An aspartate sets a negative charge beside the nonpolar side chains of this site on a bacterial acyl-CoA hydrolase. The binder is an 83-residue minibinder. Every structure and outcome here comes from computation, not measurement.

Target sequence: MQQELDSKTMQHHKLVLPEHMNHQGSLFGGYLLMWIDEVAYMTANLHFPGHRFVTIALDNVEFKHRIECGEIICFLALLEKQGNTSLTYRISVTGTREQSDKLLFETRVSFVSVDDKGKKVLLKI

Starting binder: MTEEELKEFAELFLAYLSKNDKGKELAKKAGKDPYFMRLLYSAARAAFKFLKNYDDDGDFEEDFHEKFSFLFIFLVHKYKRYQ

Here is the predicted structure of the unmutated complex.
């Protein structure tokens, strides 16, 4: 059960490009959050297929290290909490080259499962 | 963070969003979508917690746009993605 979810959990890598930089030469947090949301969304759909997920919370933002152009960063989304209609994922972002295995950023993303009208739907057991 | 401080911060963030056309559309969307409002308050709380962990550099007013631009970029992408 939990091992089946783990087997559908995937690492995702992104190359940080010049277009993603703020004027100080580090990655805009907004792009980072966008990628985090995408990774979490994909992971939730792989873990719980057939559900429609809407992001309802972003919590515990910890920007630990600067991320520079040319870095390849690795995302991992782990299921931290499962409610009746909601999921919370802990997303970690790690470095792969000069910042190898360093935790660069961490946050939690919460989803709710909904129907076509936006009403909450129970997660399938 | 107290509930009242969170409300004040969220009001400031919504006012910040309302300074440009994309921000105005996000503010209107927030008023019509309880899930988006919940996300907005969650993001405001996260931004406040993030700022609290900064050193006291003293340039808050000039840094406001930069410190909250990450939430703006994120929210604009969510708005476009779920239209």
């Amino acid at each position: 059960m939990q091992q089946e979810l783990d087997s559908k959990t995937m690492q995702h890598h992104k190359l940080v490009l010049p277009e993603h930089m703020n004027h100080q030469g580090s990655l805009f947090g907004g792009y980072l959050l966008m990628w985090i949301d995408e990774v979490a969304y994909m992971t939730a759909n792989l873990h719980f297929p057939g559900h429609r997920f809407v992001t309802i919370a972003l919590d515990n933002v910890e920007f630990k290290h600067r991320i520079e152009c040319g870095e390849i960063i690795c995302f991992l989304a782990l299921l931290e909490k499962q409610g009746n209609t909601s999921l919370t994922y802990r997303i970690s972002v790690t470095g792969t080259r000069e910042q190898s295995d360093k935790l660069l950023f961490e946050t939690r993303v919460s989803f709710v499962s909904v129907d076509d009208k936006g009403k909450k739907v129970l997660l399938k057991i | 963070m107290t509930e009242e401080e969170l409300k004040e911060f969220a009001e400031l963030f919504l006012a910040y969003l309302s300074k440009n056309d994309k921000g105005k559309e996000l503010a209107k969307k927030a008023g019509k979508d309880p899930y988006f409002m919940r996300l907005l308050y969650s993001a405001a709380r996260a931004a406040f917690k993030f700022l609290k962990n900064y050193d006291d550099d003293g340039d808050f007013e000039e840094d406001f746009h930069e410190k909250f631009s990450f939430l703006f970029i994120f929210l604009v992408h969510k708005y476009k993605r779920y239209q």

That aspartate, D37, lies on a target helix met by binder helix 4, while binder helix 3 follows the target strand around I56. Each round mutates the parent, the best design so far.

## Round 1

Could you help me understand how F50Y with F70S affects predicted recognition of the target?

Result: Predicted recognition is essentially the same, and the parent stays. On helix 3, position 50 trades target F63 for E62. On helix 4, serine 70 gives up packing against target L33 but hydrogen bonds to the G30 backbone. The mutations may each matter little, or they may cancel.

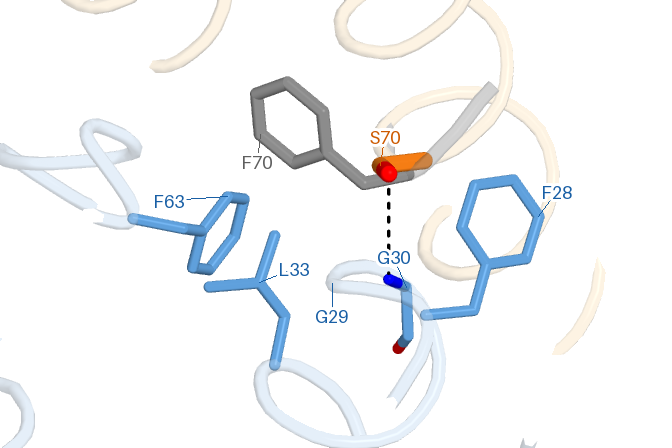
F70S near target G29, G30 and L33, with the old side chain gray, the new one orange and target residues blue. Only one of the repeated predictions is pictured each time, with dashes for its possible hydrogen bonds; some don't hold up in repeat predictions, and the text doesn't count them.

## Round 2

In what direction, if any, does I73F move predicted binding?

Result: Upward in the model, and I73F is carried forward. This helix 4 isoleucine touches target F28 and G30; phenylalanine keeps both and adds Y31 and M34. The larger ring probably covers more of this nonpolar patch.

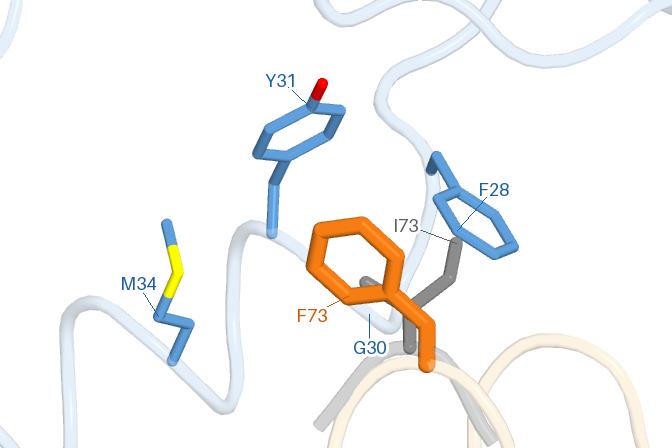
I73F with target F28, G30, Y31 and M34.

## Round 3

What is the call on Y35E, F50M, F70Y and Y82A: keep, cut or indifferent?

Result: Cut; predicted binding is far worse, and the binder cannot be placed reliably. In the parent, Y35 lies against target V54, I56, V112 and V114, F50 and F70 both reach V61 and F63, and Y82 touches V54. Removing three rings and altering another plausibly costs packing, but no single mutation can be blamed.

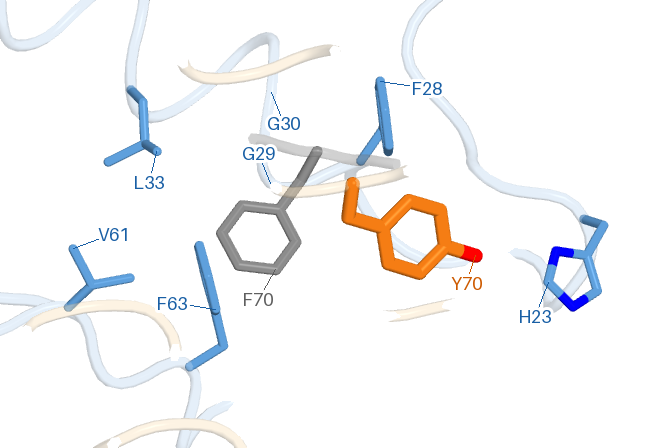
F70Y laid onto the parent's pose, near target F28, G29, L33, V61 and F63.

## Round 4

Is predicted binding lower or higher after F50Y and H77Y?

Result: Higher, as computed, and both join the parent. Position 50 keeps its contacts with target V61, E62 and F63. On helix 4, Y77 retains target M34 and now packs against D37 and hydrogen bonds to it. A tyrosine hydroxyl suits a carboxylate, which could explain the gain, though neither mutation is tested alone.

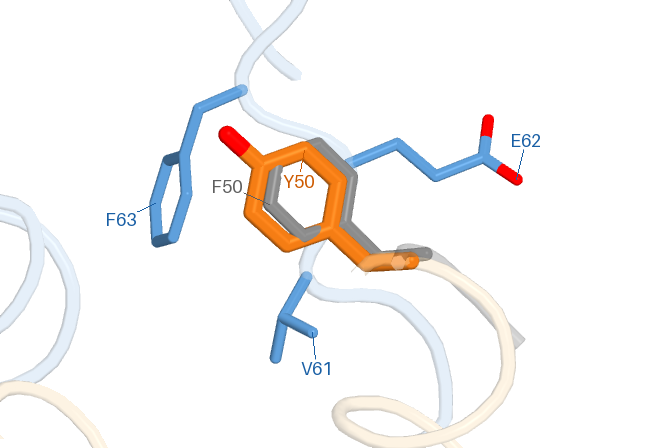
F50Y with target V61, E62 and F63.

## Round 5

Any predicted benefit from E66D with Y82L?

Result: None. The pair is a predicted liability and is dropped. On helix 4, E66 has no lasting contact, and aspartate only grazes target H23. Y82 brushes target Y41, F53 and T55, whereas leucine meets V54 and makes a backbone hydrogen bond with R52. Binder Y35 meanwhile loses target V114 and G118. These mixed changes leave the cause unclear.

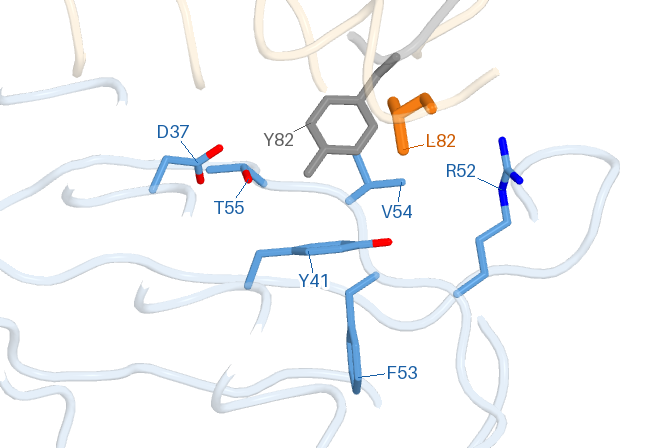
Y82L with target Y41, R52, F53, V54 and T55.

## Round 6

Would you kindly tell me whether L39G with S42D improves predicted affinity?

Result: No, predicted affinity drops steeply, with no dependable bound arrangement, so the parent stays. Its helix 3 grips the target strand: L39 packs along T55 to A57 and shares a backbone hydrogen bond with I56, while S42 bonds to the L58 backbone. Glycine removes packing and may loosen the helix, and aspartate probably puts charge in a cramped spot.

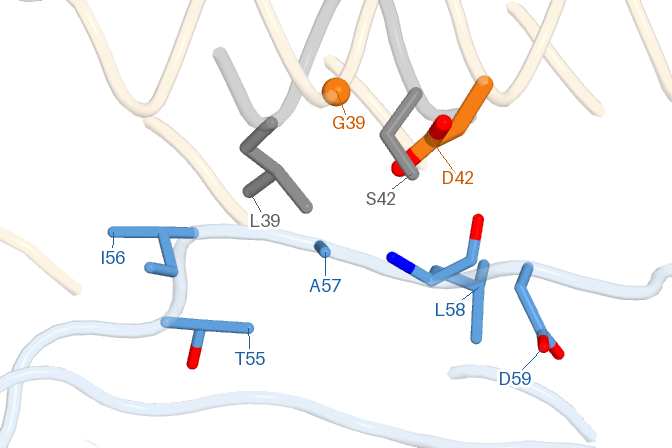
L39G and S42D laid onto the parent's pose, beside target T55 to D59.

## Round 7

I wonder what S42F does to predicted recognition?

Result: Predicted recognition suffers badly, and the mutation is dropped. Phenylalanine touches target L58 but lacks serine's hydrogen bond to that backbone. Binder L39 also loses its packing and backbone bond with target I56, suggesting that the ring pries helix 3 off the strand.

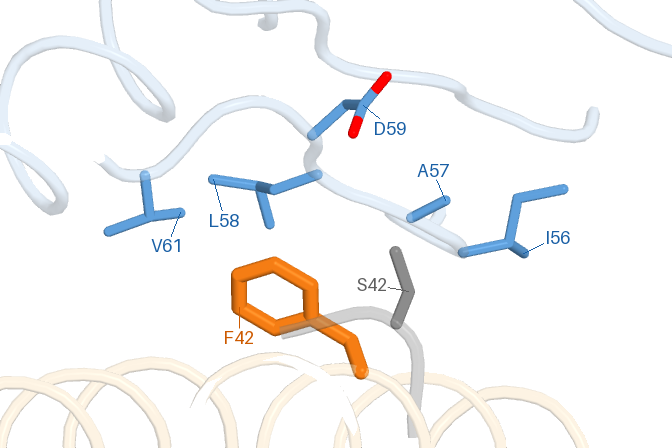
S42F with target I56, A57 and L58.

## Round 8

Which way, if any, does F74L move predicted binding?

Result: Sharply downward in the model, which finds no trustworthy placement. The parent keeps F74, on helix 4, against target L33 and L58. Leucine is also nonpolar, so bridging the target's helix and strand seems to need the ring's reach or shape.

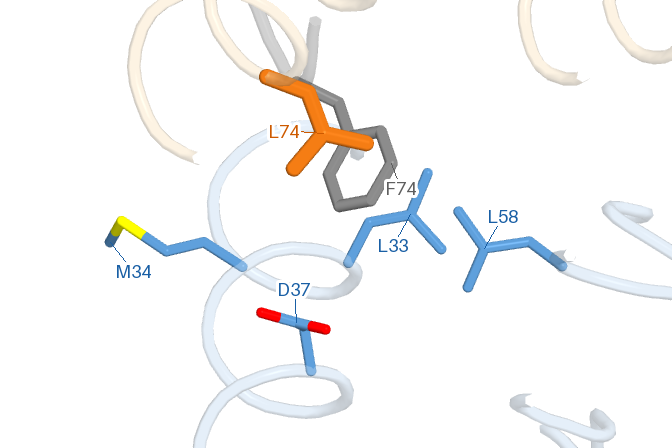
F74L with target L33, M34, D37 and L58.

## Round 9

Keep, cut or indifferent on F73D with Y77M?

Result: Cut; predicted binding worsens greatly, and the binder's position becomes uncertain. Aspartate would bring charge to the patch of target F28, G30, Y31 and M34 that F73 covers. Methionine cannot reproduce the hydrogen bond from Y77 to target D37. Either or both could be responsible.

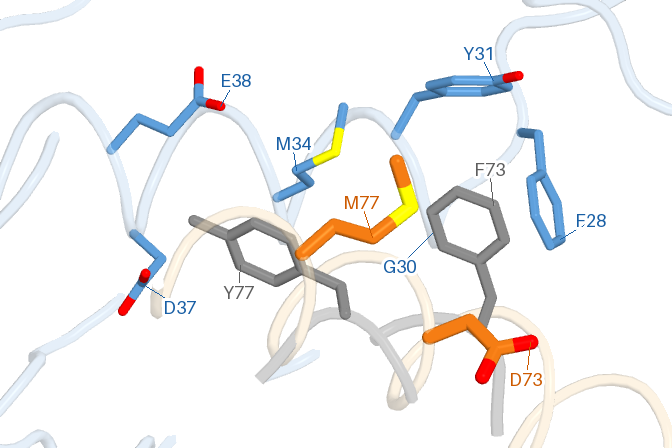
F73D and Y77M laid onto the parent's pose, near target F28, Y31, M34 and D37.

## Round 10

Is predicted binding lower or higher after A46V, A47M, F48D and K78I?

Result: It is predicted to be higher, and all four are carried forward. On helix 3, position 46 exchanges target D59 and N60 for nonpolar L33 and L58 while keeping V61, a setting that suits valine. Position 47 loses a glancing touch on target V61, and position 48 has no stable contact before or after. On helix 4, K78I gives up a salt bridge to target D37 and a hydrogen bond to T55, resting against T55 instead.

The binder also shifts, and its Y50 now bonds to the backbone of target L27. Better nonpolar packing may explain the gain, but the credit belongs to the set.

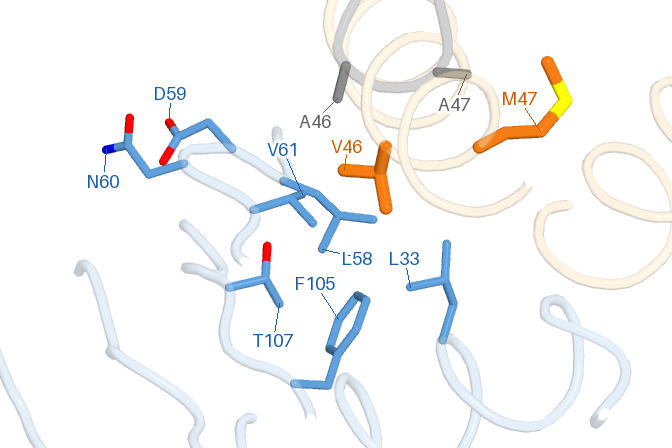
A46V and A47M with target L33 and L58 to V61.

## Round 11

Does Y82Q bring any predicted benefit?

Result: None. It is a large predicted liability and is discarded. Glutamine still touches target V54 but lacks the parent's hydrogen bond to the T55 backbone. Farther off, binder V46 loses target L33 and L58, so the tyrosine may help seat the whole binder.

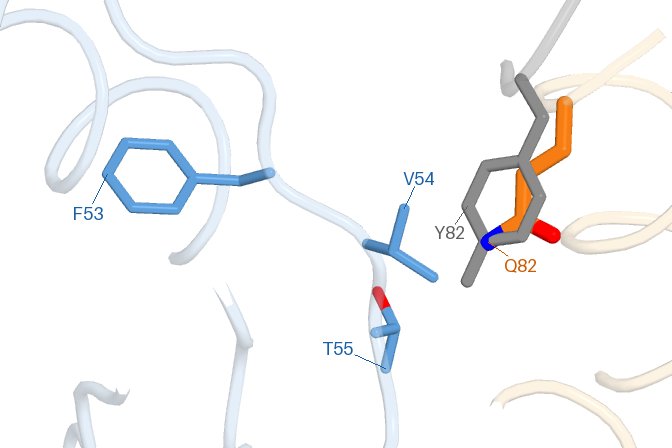
Y82Q with target F53, V54 and T55.

## Round 12

Could you tell me whether F74S improves predicted affinity?

Result: No, predicted affinity falls a long way, and F74 stays. Serine keeps target M34 and bonds to the G30 backbone, but loses L33 and L58. As with F74L, a smaller side chain apparently cannot fill this space, and the new hydrogen bond does not compensate.

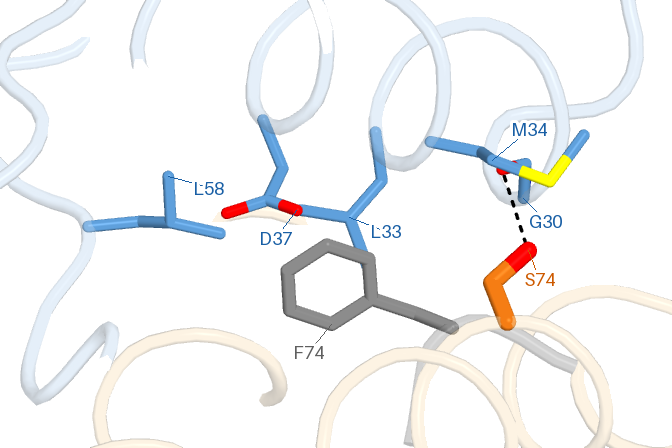
F74S with target G30, L33, M34 and L58.

## Round 13

Can you explain the effect of R38N, Y50M, Y54N and Y82M on predicted recognition?

Result: Predicted recognition suffers, so the parent stands. On helix 3, R38N swaps packing against target I56 and A57 for a bond to the I56 backbone. Y50M keeps target G29 and F105 but loses L32 and the L27 bond. Y54N leaves target S26 and F63 and only skims R66. On helix 4, Y82M keeps target V54 without the T55 bond. The cost may be spread over several losses.

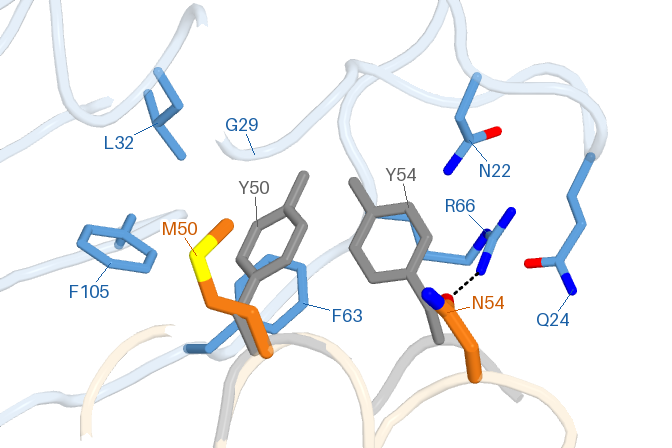
Y50M and Y54N with target G29, L32, F63, R66 and F105.

## Round 14

In what direction, if any, do L39G, E66R, Y77F and R81M move predicted binding?

Result: Far downward by prediction, with no credible complex, and none is kept. In the parent, L39 holds the target strand, E66 hydrogen bonds to target N22, and Y77 bonds to target D37. Binder R81 forms a salt bridge with D37 and bonds to target F53 and T55. Stripping D37 of both partners could be costly, but L39G also appears in round 6, so the cause is unresolved.

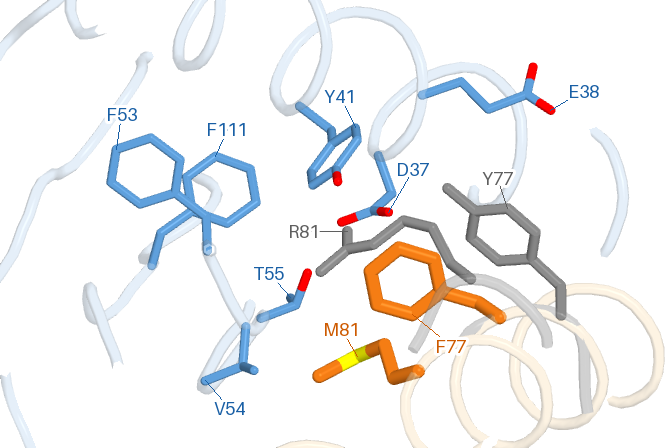
R81M and Y77F laid onto the parent's pose, near target D37, E38, Y41, F53 and T55.

## Round 15

What is your call on Y35F, R38E, S69R and F74H: keep, cut or indifferent?

Result: Cut; expected binding is much weaker, and the docking is unreliable. The parent's Y35 and R38 both lie against target I56, while S69 on helix 4 just grazes target F28. A polar histidine at binder position 74 is a reasonable suspect given rounds 8 and 12, though the other mutations may contribute.

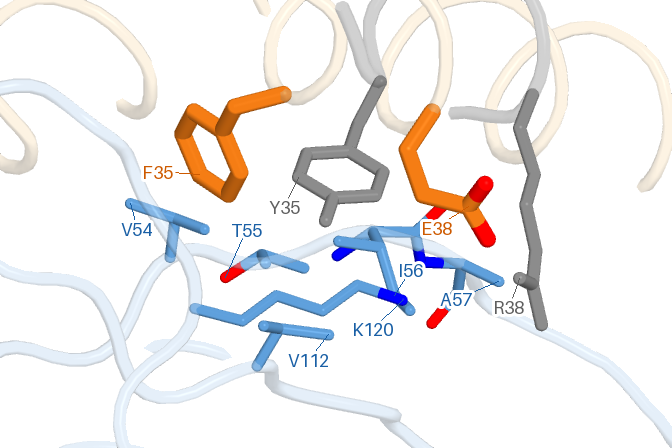
Y35F and R38E laid onto the parent's pose, near target V54, I56, A57, V112 and K120.

## Round 16

Does predicted binding end up lower or higher after R38N with Y82Q?

Result: Much lower in the model, and the parent remains. N38 again trades packing for a bond to the target I56 backbone. Q82 this time keeps both target V54 and the T55 bond, so losing that bond is unlikely to be the whole story in round 11. In both rounds, binder V46 loses target L33 and L58.

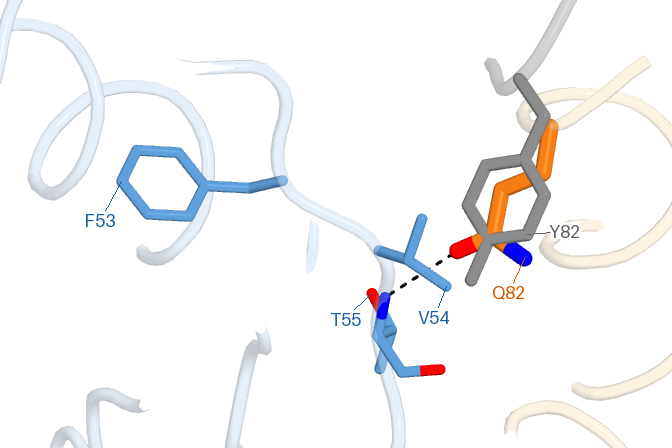
Y82Q beside target F53, V54 and T55.

## Round 17

Any predicted benefit from D59S with F70S?

Result: None. The pair is a predicted liability and is not kept. Binder position 59, in a loop, makes no lasting contact either way. Serine 70 bonds to the backbones of target G29 and G30 but loses the ring's packing on G30 and L33. That loss is the likelier cause, although the neutral round 1 suggests its cost depends on the surrounding design.

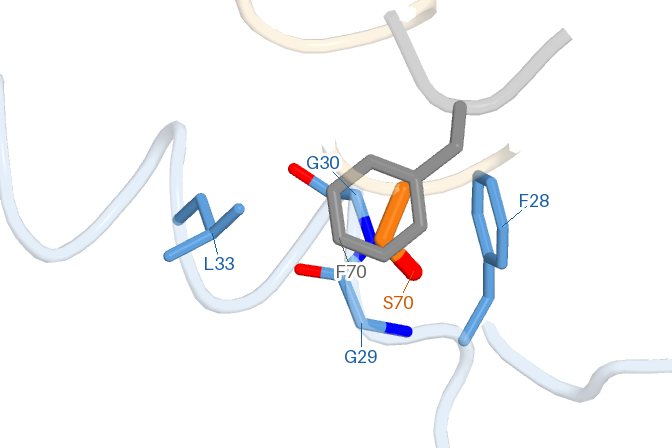
F70S with target F28, G29, G30 and L33.

## What this target wants

The best design comes from round 10 and carries A46V, A47M, F48D, F50Y, I73F, H77Y and K78I. Its predicted binding is far better than the starting binder's, and its interface is modelled with confidence.

Final binder: MTEEELKEFAELFLAYLSKNDKGKELAKKAGKDPYFMRLLYSAARVMDKYLKNYDDDGDFEEDFHEKFSFLFFFLVYIYKRYQ

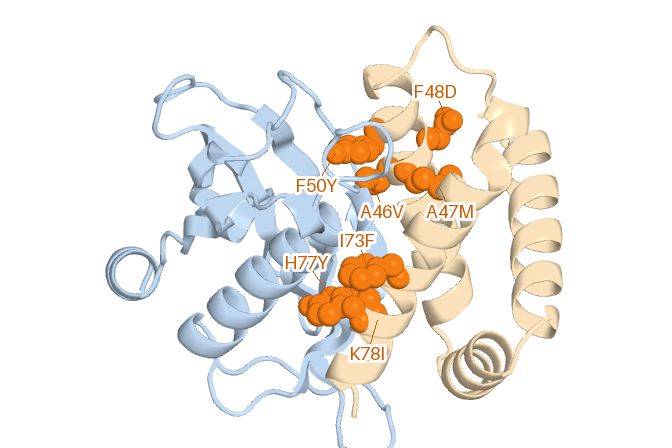
The final complex, with the target pale blue, the binder pale orange and side chains that differ from the start as orange spheres.

On binder helix 4, the predictions favor aromatic rings: F73 over target F28, Y31 and M34, F74 between target L33 and L58, and Y82 against target V54. Single mutations support all three. Grouped mutations point less firmly to F70 over the target's glycine pair, and to Y77 and R81 as hydrogen bond donor and positive charge for target D37.

On helix 3, they favor a small serine at 42, bonded to the backbone of target L58. With less certainty, they favor nonpolar L39 and V46 along that strand, flanked by tyrosines at 35, 50 and 54.

The predictions argue against a bulky ring at 42, smaller side chains at 74 and glutamine at 82. Glycine at 39 and acidic residues at 35, 42 or 73 are also suspect, though tried only in combination. Where a small polar side chain gains a backbone hydrogen bond at the expense of packing, predicted binding does not improve.